Student: The target is a stress-response A/B barrel domain-containing protein from leotiomyceta: MSSGYVKRTTLFKIPEKNIDLVLKQYEVLRKTAVKDGKPYIVSNVARRITNTSSPLSEGFTISSQSVFRSKEDHDFYDKECPAHAELKKVTGSVRTGIMTVVTEGEWPEPKL

The starting antibody Fv, numbered sequentially along each chain, is: VH: QVQLQESGPGLVAPSQSLSITCTVSGFSLTQYDVNWVRQPPGKGLEWLGMIDYDGDIGYNSALKSRLSISKDNSKSQVFLKMNSLHTDDTARYYCARGLGAPGSYWGQGTTLTVSS VL: DIVLTQSPASLSASVGETVTITCRASGNVKFYFAWYQQKQGKSPQLLVYSTDNLEDGVPSRFSGSGSGTQYSLKINSLQPEDFGSYYCQHSYSDPYTFGGGTKLEIK

Predicted structure:
């Protein structure tokens, strides 16, 4: 079993008028996040949640999925990354809810 | 029923240290930031610092050398410590969930008097 | 530090009037700007966050606006419960700072 990759999913409750602001900051994150001067985030995708009218989405409006090579890289993202700190400043100013879960698995995802 | 409640010593002599505990209920410290703000009698508000949901800490740079903020997520407590107290530190001290962010709640505050 | 210059320091207005409180920042704070109401002897309460977002439960007669270095809180159709002090606040950079406050008296 591969245990190398760490996967982080974060959901936000962001008011509609601020969604594009947050998505733009995720673009900044993807361009500027470095560890020891090098890009280290394997993948990040951030998108609008489309089933916001359903109770199943529980009021969340943005989904972000990130992949890291190791627990050490995830811990750097979580505690030390300046680009992530700038993202947290933006999301913290407008979010009304947040949920973050962390899992482990293969990357790329297994093909069906 | 979100609540925050500050608990502190009330009266402290100059040069001593302050410890204030903010006890929270109705929410998790792993999902919300907590800020410390003070208000001298009859005066405005001054931000002291914050600890975010991830445990990252920011301090008012003018006070940073005297401040320490920490938390215990499992006890639902946030701690403010301040060394080398002056009479100018006399104020009402608040902890607040968020600052300039939605879902804001403040404690009732606790008064600190710094006097000989 | 970014200094917030809030004006007026005090004002009196009648129930039903519309008032505007302004705040000028010594540097660009972008949208990281908020307004609070504080009743005598009580903790501050958030009215507006991120320039123009109304906190849940705040009456729609309150509105915020601004950009860059100039920000305003507008209160339409003043009610008796609106008296108290109002503070602007930025969270753009450390330290976060507050304006000097505006005391609103309803008369």
């Amino acid at each position: 079993m591969s245990s190398g990759y760490v996967k982080r999913t974060t959901l936000f409750k962001i008011p509609e008028k601020n969604i594009d602001l947050v998505l733009k900051q995720y673009e900044v994150l993807r361009k500027t996040a470095v560890k020891d001067g090098k890009p280290y985030i394997v993948s990040n995708v951030a998108r609008r949640i489309t089933n916001t009218s359903s109770p199943l989405s529980e009021g969340f409006t943005i989904s972000s999925q990130s992949v890291f090579r190791s627990k050490e890289d995830h811990d750097f993202y979580d505690k030390e990354c300046p680009a992530h700190a700038e993202l947290k400043k933006v999301t913290g100013s407008v979010r009304t809810g947040i949920m973050t879960v962390v899992t482990e698995g293969e990357w790329p995802e297994p093909k069906l | 029923q979100v609540q925050l409640q500050e608990s502190g010593p009330g009266l402290v002599a100059p040069s001593q240290s302050l410890s204030i505990t903010c006890t929270v209920s109705g929410f998790s410290l792993t999902q919300y930031d907590v800020n410390w703000v003070r208000q001298p009698p009859g005066k405005g508000l001054e931000w002291l610092g914050m600890i975010d949901y991830d445990g990252d800490i920011g301090y008012n740079s003018a006070l940073k050398s005297r401040l320490s903020i920490s938390k215990d997520n499992s006890k639902s407590q946030v701690f403010l410590k301040m060394n080398s107290l002056h009479t100018d530190d006399t104020a009402r001290y608040y902890c607040a969930r968020g600052l300039g962010a939605p879902g804001s709640y403040w404690g009732q505050g606790t008064t600190l008097t710094v006097s000989s | 530090d970014i200094v917030l210059t809030q004006s007026p320091a005090s004002l009196s207005a009648s129930v039903g009037e519309t008032v505007t409180i302004t705040c000028r920042a010594s540097g660009n704070v972008k949208f990281y700007f908020a307004w609070y109401q504080q009743k005598q002897g009580k903790s501050p309460q958030l009215l507006v966050y991120s320039t123009d977002n109304l906190e849940d439960g705040v009456p729609s007669r309150f509105s915020g606006s601004g950009s860059g270095t100039q920000y305003s809180l507008k209160i339409n159709s003043l009610q008796p419960e609106d008296f108290g002090s109002y503070y602007c606040q930025h969270s753009y950079s450390d330290p976060y700072t507050f304006g000097g406050g505006t005391k609103l008296e309803i008369k």

Where do they meet?

Tutor: The site spans target helix residues K17, N18, L21, D78, K89, V90 and G92 to V94, strand residues K13 and T96 to I98, and loop residues P15, F60 and R95. Initially, heavy D33 forms a salt bridge with target R95, three heavy CDR-H2 aspartates pair with target K88, and the light chain lies against the helices. All structures and outcomes here are computed, and none has been tested experimentally.

Student: Each variant is compared with the template, the best design so far. What does light S93D do?

Tutor: It is expected to reduce affinity. This CDR-L3 serine has no stable target contact, and the aspartate variant cannot be placed reliably, so contacts offer no explanation.

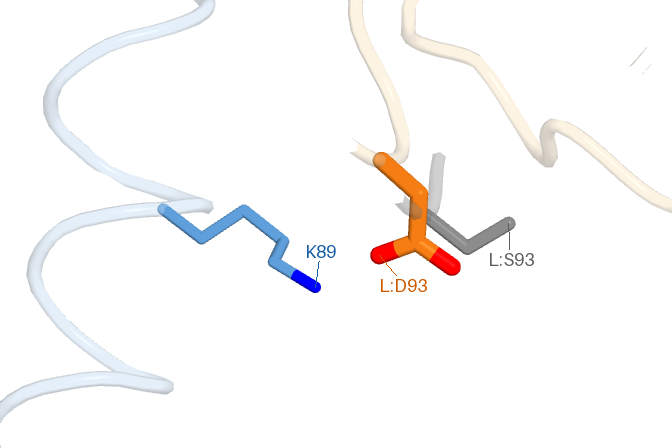
Light S93D near target K89, with the old side chain gray, the new one orange and target residues blue. These views use one predicted model apiece and draw its polar contacts as dashes; the text follows the consensus of the predictions, so the two can differ.

Student: And heavy Y53F with light D52E?

Tutor: The variant is predicted to bind more weakly. Heavy Y53, in CDR-H2, rests against target I98, while light D52 has no lasting partner. Losing the tyrosine hydroxyl might matter, but the new pose is uncertain and either replacement could be responsible.

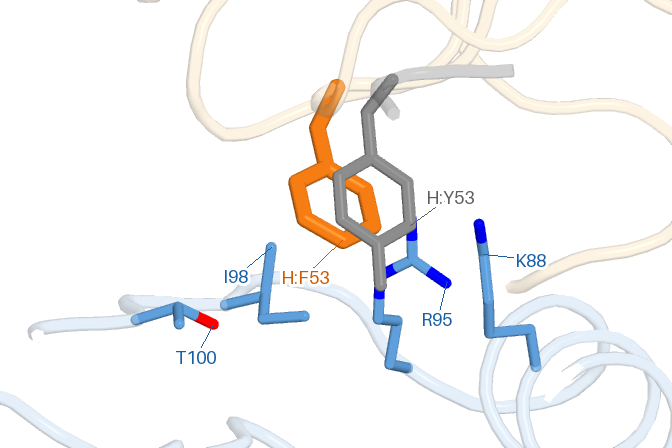
Heavy Y53F with target K88, R95 and I98.

Student: What about heavy D52G and Y53S?

Tutor: They are expected to reduce affinity sharply, and no dependable pose emerges. Glycine cannot keep the salt bridge to target K88, and serine offers little surface to target I98.

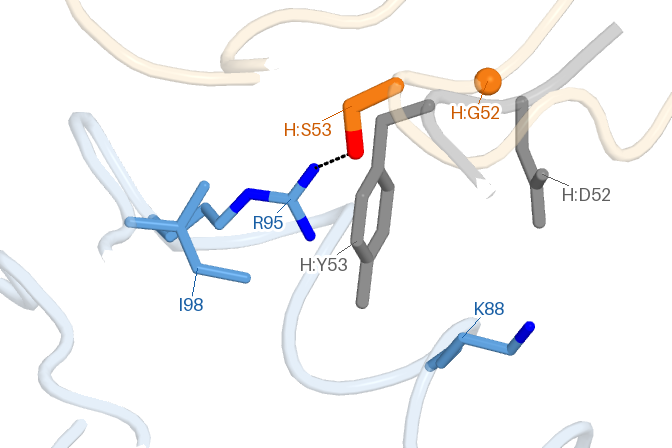
Heavy D52G and Y53S with target K88, R95 and I98.

Student: In CDR-H3, how do heavy A101S and P102L fare?

Tutor: Much weaker binding is predicted. The alanine grazes target G92 and S93, and the proline nestles against target V94 and T96. Giving up its rigid ring may unsettle the loop, though the variant's placement is unreliable and both residues change.

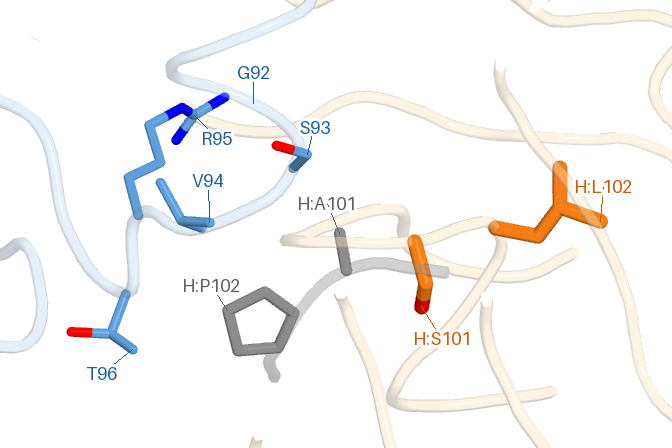
Heavy A101S and P102L laid onto the template's pose, with target G92 to T96.

Student: Suppose we take light Y32D with light S50F.

Tutor: That is expected to reduce affinity, with the pose left unresolved. The CDR-L1 tyrosine covers target K89, V90 and S93, and the CDR-L2 serine hydrogen-bonds to the target S93 backbone. Aspartate lacks the ring, and phenylalanine lacks the hydroxyl.

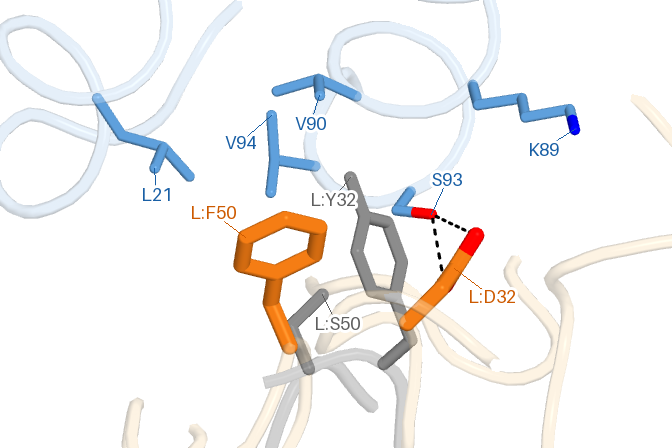
Light Y32D and S50F with target L21, K89, V90 and S93.

Student: And heavy D54E with light S50T?

Tutor: This variant is predicted to bind more weakly. Heavy D54 pairs with target K88 but sits near the like-charged target D78. Both replacements preserve the chemistry while altering shape, and without a trustworthy pose the cause stays unclear.

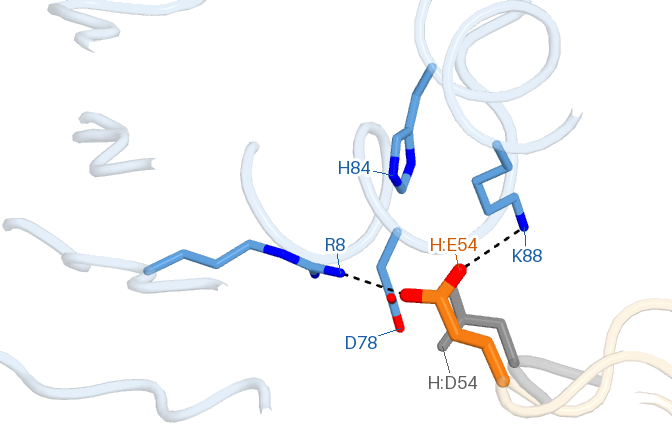
Heavy D54E with target D78, H84 and K88.

Student: What happens with light S50R and N53Y?

Tutor: They are expected to enhance affinity greatly. The arginine still hydrogen-bonds to target S93 and also reaches target L21. The tyrosine trades asparagine's hydrogen bond to target N18 for packing against both K17 and N18. Broader coverage of the helices probably helps, although the credit cannot be divided. This becomes the template.

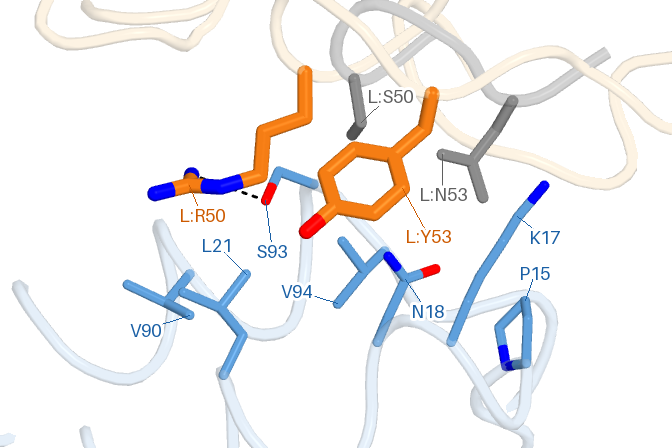
Light S50R and N53Y with target K17, N18, L21 and S93.

Student: How about heavy Y53R with light R50M?

Tutor: The pair is predicted to bind far more weakly, and its position is uncertain. Heavy Y53 lies against target R95 and I98, so arginine there could meet charge repulsion. Methionine, meanwhile, cannot reproduce light R50's hydrogen bond.

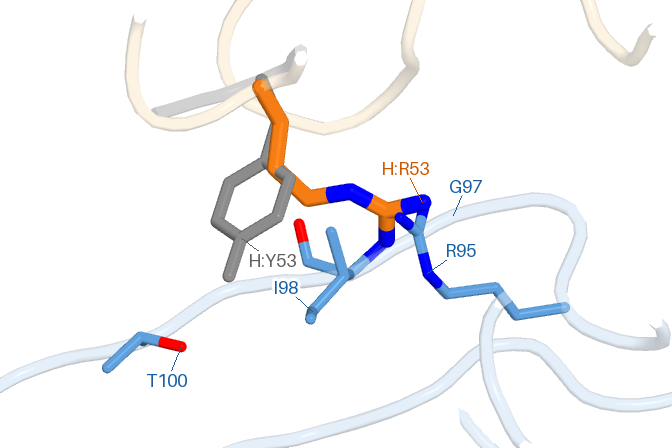
Heavy Y53R laid onto the template's pose, with target R95, G97 and I98.

Student: And heavy G103T?

Tutor: It is expected to reduce affinity substantially. The CDR-H3 glycine only brushes target T96, whereas threonine presses against it. New polar contacts appear elsewhere, but heavy Q31 loses its backbone hydrogen bond with target I98, and heavy P102 leaves target P15. The added bulk seems to shift the fit.

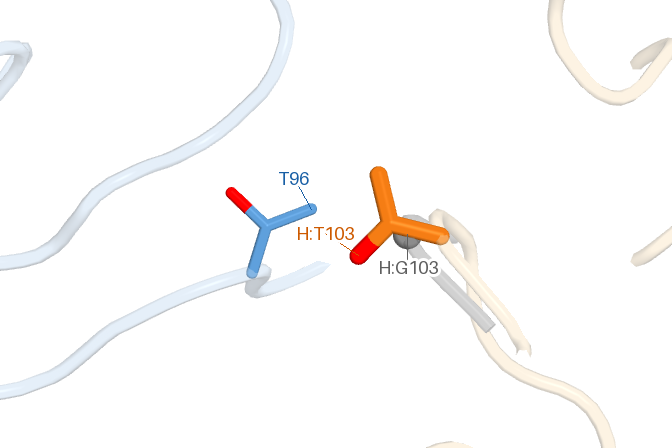
Heavy G103T with target T96.

Student: What does light R50Y do?

Tutor: Weaker binding is predicted. Tyrosine keeps the contact with target L21 and adds V94, but loses the hydrogen bond to target S93. This suggests that arginine's polar tip contributes something packing alone cannot.

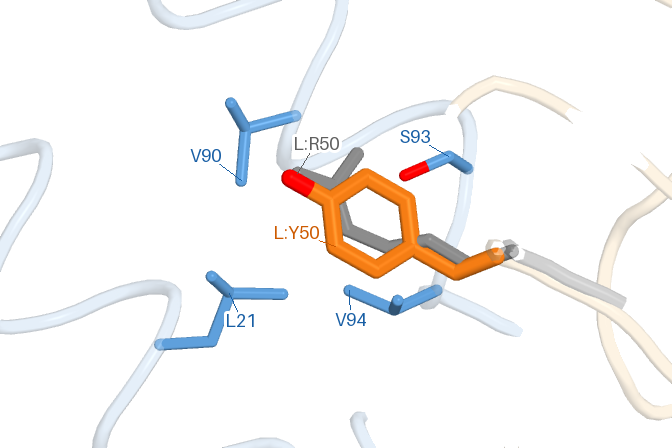
Light R50Y with target L21, S93 and V94.

Student: And heavy A101I with light Y53W?

Tutor: Together they are expected to reduce affinity greatly. Isoleucine meets target S93, as alanine does, while tryptophan keeps target K17 but loses N18. Either larger side chain might fit poorly.

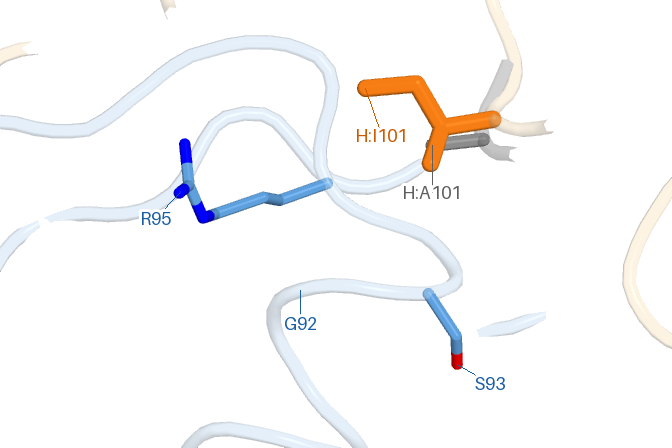
Heavy A101I with target G92, S93 and R95.

Student: What about heavy I57T?

Tutor: It is predicted to bind more tightly and becomes the template. Neither residue at this CDR-H2 position holds a steady contact with the target, so the contacts leave the gain unexplained.

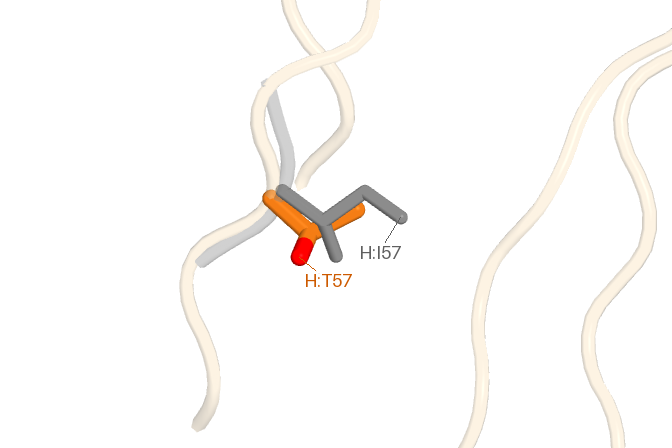
Heavy I57T, with no target residue close enough to draw.

Student: How does heavy Y32V fare?

Tutor: It is expected to enhance affinity. The CDR-H1 tyrosine hydrogen-bonds to target K13 and lies against T96 and G97, whereas valine just skims T96. However, heavy R97 gains a hydrogen bond to the target T96 backbone, and light R50 settles against target S93 and V94. The smaller residue may let its neighbours seat better. It joins the template.

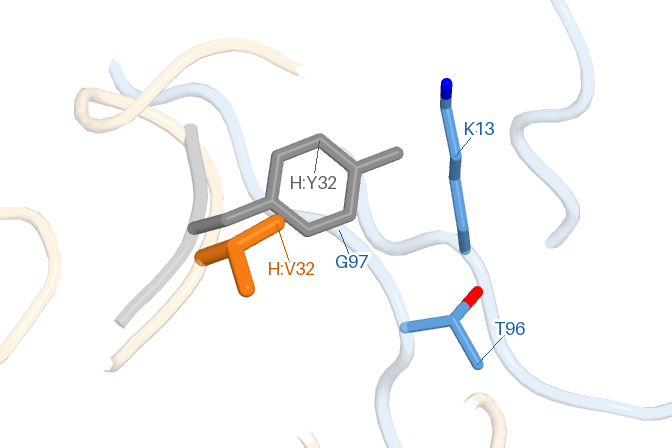
Heavy Y32V with target K13, T96 and G97.

Student: And heavy G103L?

Tutor: Far weaker binding is predicted, with no reliable pose. Like threonine, leucine adds bulk beside target T96, so the loop probably needs glycine's small size or backbone freedom.

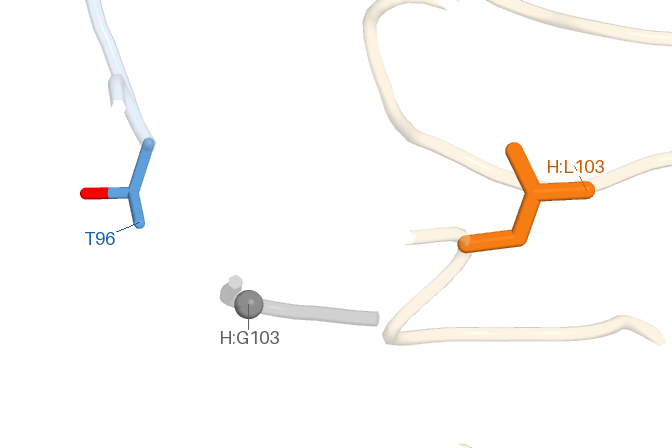
Heavy G103L laid onto the template's pose, with target T96.

Student: What comes of light S93Q?

Tutor: Predicted affinity is essentially unchanged, and the template stays. Neither serine nor glutamine engages the target steadily. The earlier aspartate's cost may therefore reflect its charge or shape.

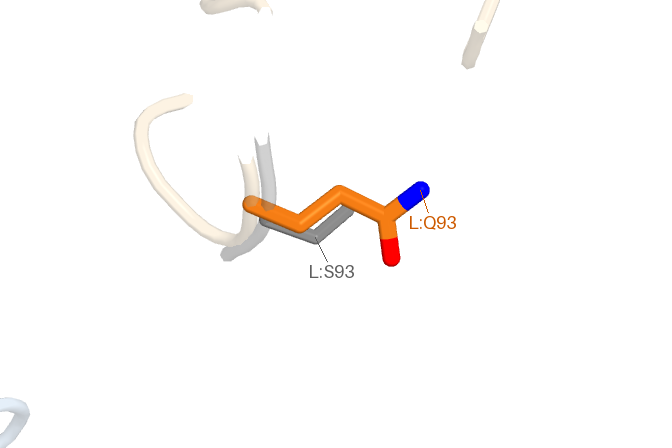
Light S93Q, with no target residue near enough to show.

Student: And light Y32L?

Tutor: It is expected to reduce affinity. Leucine keeps target K89 but loses S93. Heavy Q31 gains a hydrogen bond to target K13, yet those from heavy R97 to target T96 and light Y92 to target K89 disappear. The broad ring appears to steady the surrounding interface.

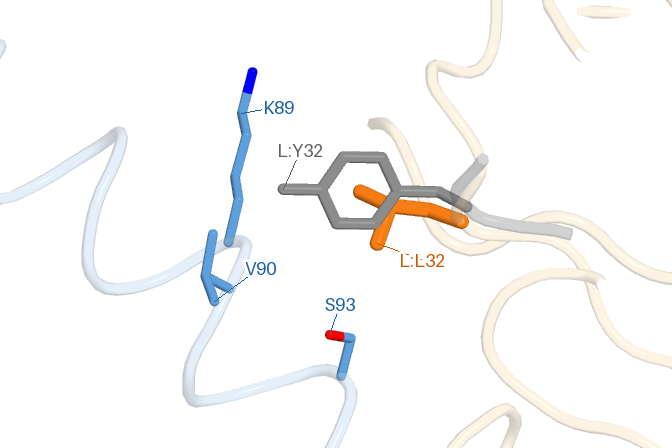
Light Y32L with target K89, V90 and S93.

Student: What about heavy A101L?

Tutor: The variant is predicted to bind much more weakly. Leucine still touches target S93, and light D56 gains a salt bridge to target K17. But light R50 no longer nestles against target S93, and heavy R97 loses its hydrogen bond to target T96. The extra bulk plausibly pushes them out of place.

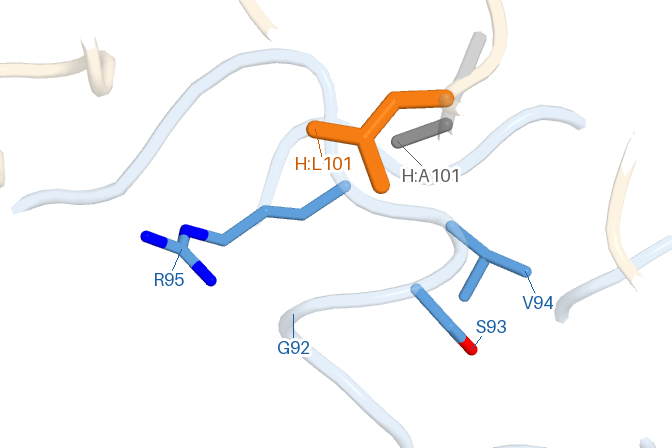
Heavy A101L with target G92 to R95.

Student: And heavy P102F with light D56L?

Tutor: They are expected to reduce affinity sharply. Phenylalanine keeps proline's contacts with target P15, V94 and T96 and adds a backbone hydrogen bond with S93, while leucine drops aspartate's faint contact with target K17. Elsewhere, heavy Q31, heavy R97 and light R50 all lose contacts, suggesting a disturbed fit that cannot be pinned on either replacement.

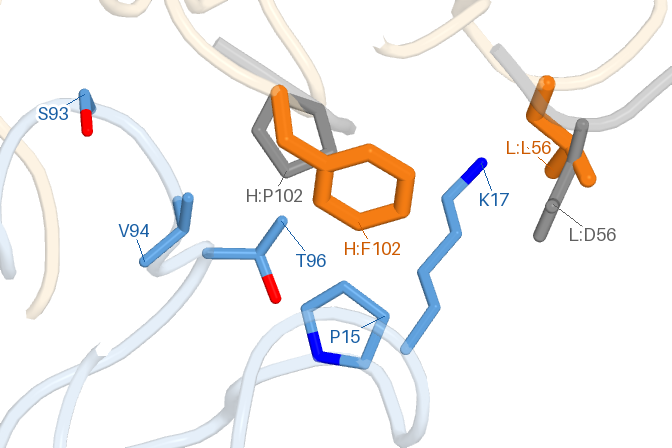
Heavy P102F and light D56L with target P15, K17, S93, V94 and T96.

Student: Which design stands best overall?

Tutor: The one carrying light S50R and N53Y with heavy I57T and Y32V. It has a confidently modelled interface and is predicted to bind far more tightly than the start: VH: QVQLQESGPGLVAPSQSLSITCTVSGFSLTQVDVNWVRQPPGKGLEWLGMIDYDGDTGYNSALKSRLSISKDNSKSQVFLKMNSLHTDDTARYYCARGLGAPGSYWGQGTTLTVSS VL: DIVLTQSPASLSASVGETVTITCRASGNVKFYFAWYQQKQGKSPQLLVYRTDYLEDGVPSRFSGSGSGTQYSLKINSLQPEDFGSYYCQHSYSDPYTFGGGTKLEIK

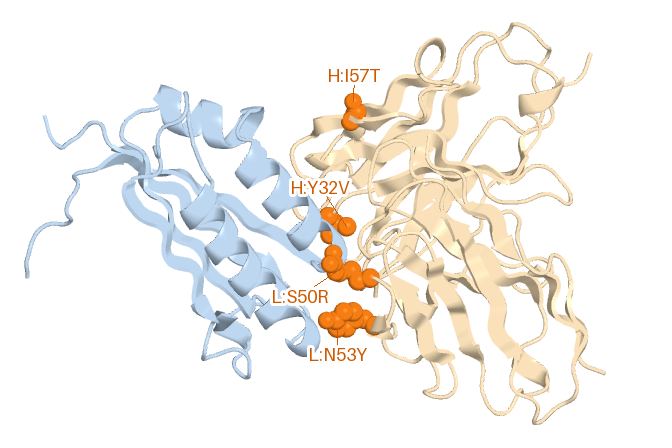
The final complex, with the target pale blue, the binder pale orange and the changed side chains as orange spheres.

Student: So what does this target want from a binder?

Tutor: The predictions favor long or aromatic side chains with polar tips against the helices: light R50 at target L21, S93 and V94, light Y53 at target K17 and N18, and light Y32 at target K89 and S93.

Around target S93 to T96, they favor compact residues, namely heavy A101, P102 and G103, with valine preferred to tyrosine at heavy 32. Heavy Q31 and R97 hydrogen-bond to the target strand's backbone, heavy D33 supplies a negative charge for target R95, and heavy Y53 covers target R95 and I98. The case for keeping heavy P102 and Y53 rests on paired replacements only. Heavy T57 is favored without a clear reason.

The predictions argue against bulk at heavy 101 or 103, against losing the light Y32 ring or light R50's hydrogen bond, and against aspartate at light 93. An added contact is a poor guide when its neighbours lose theirs.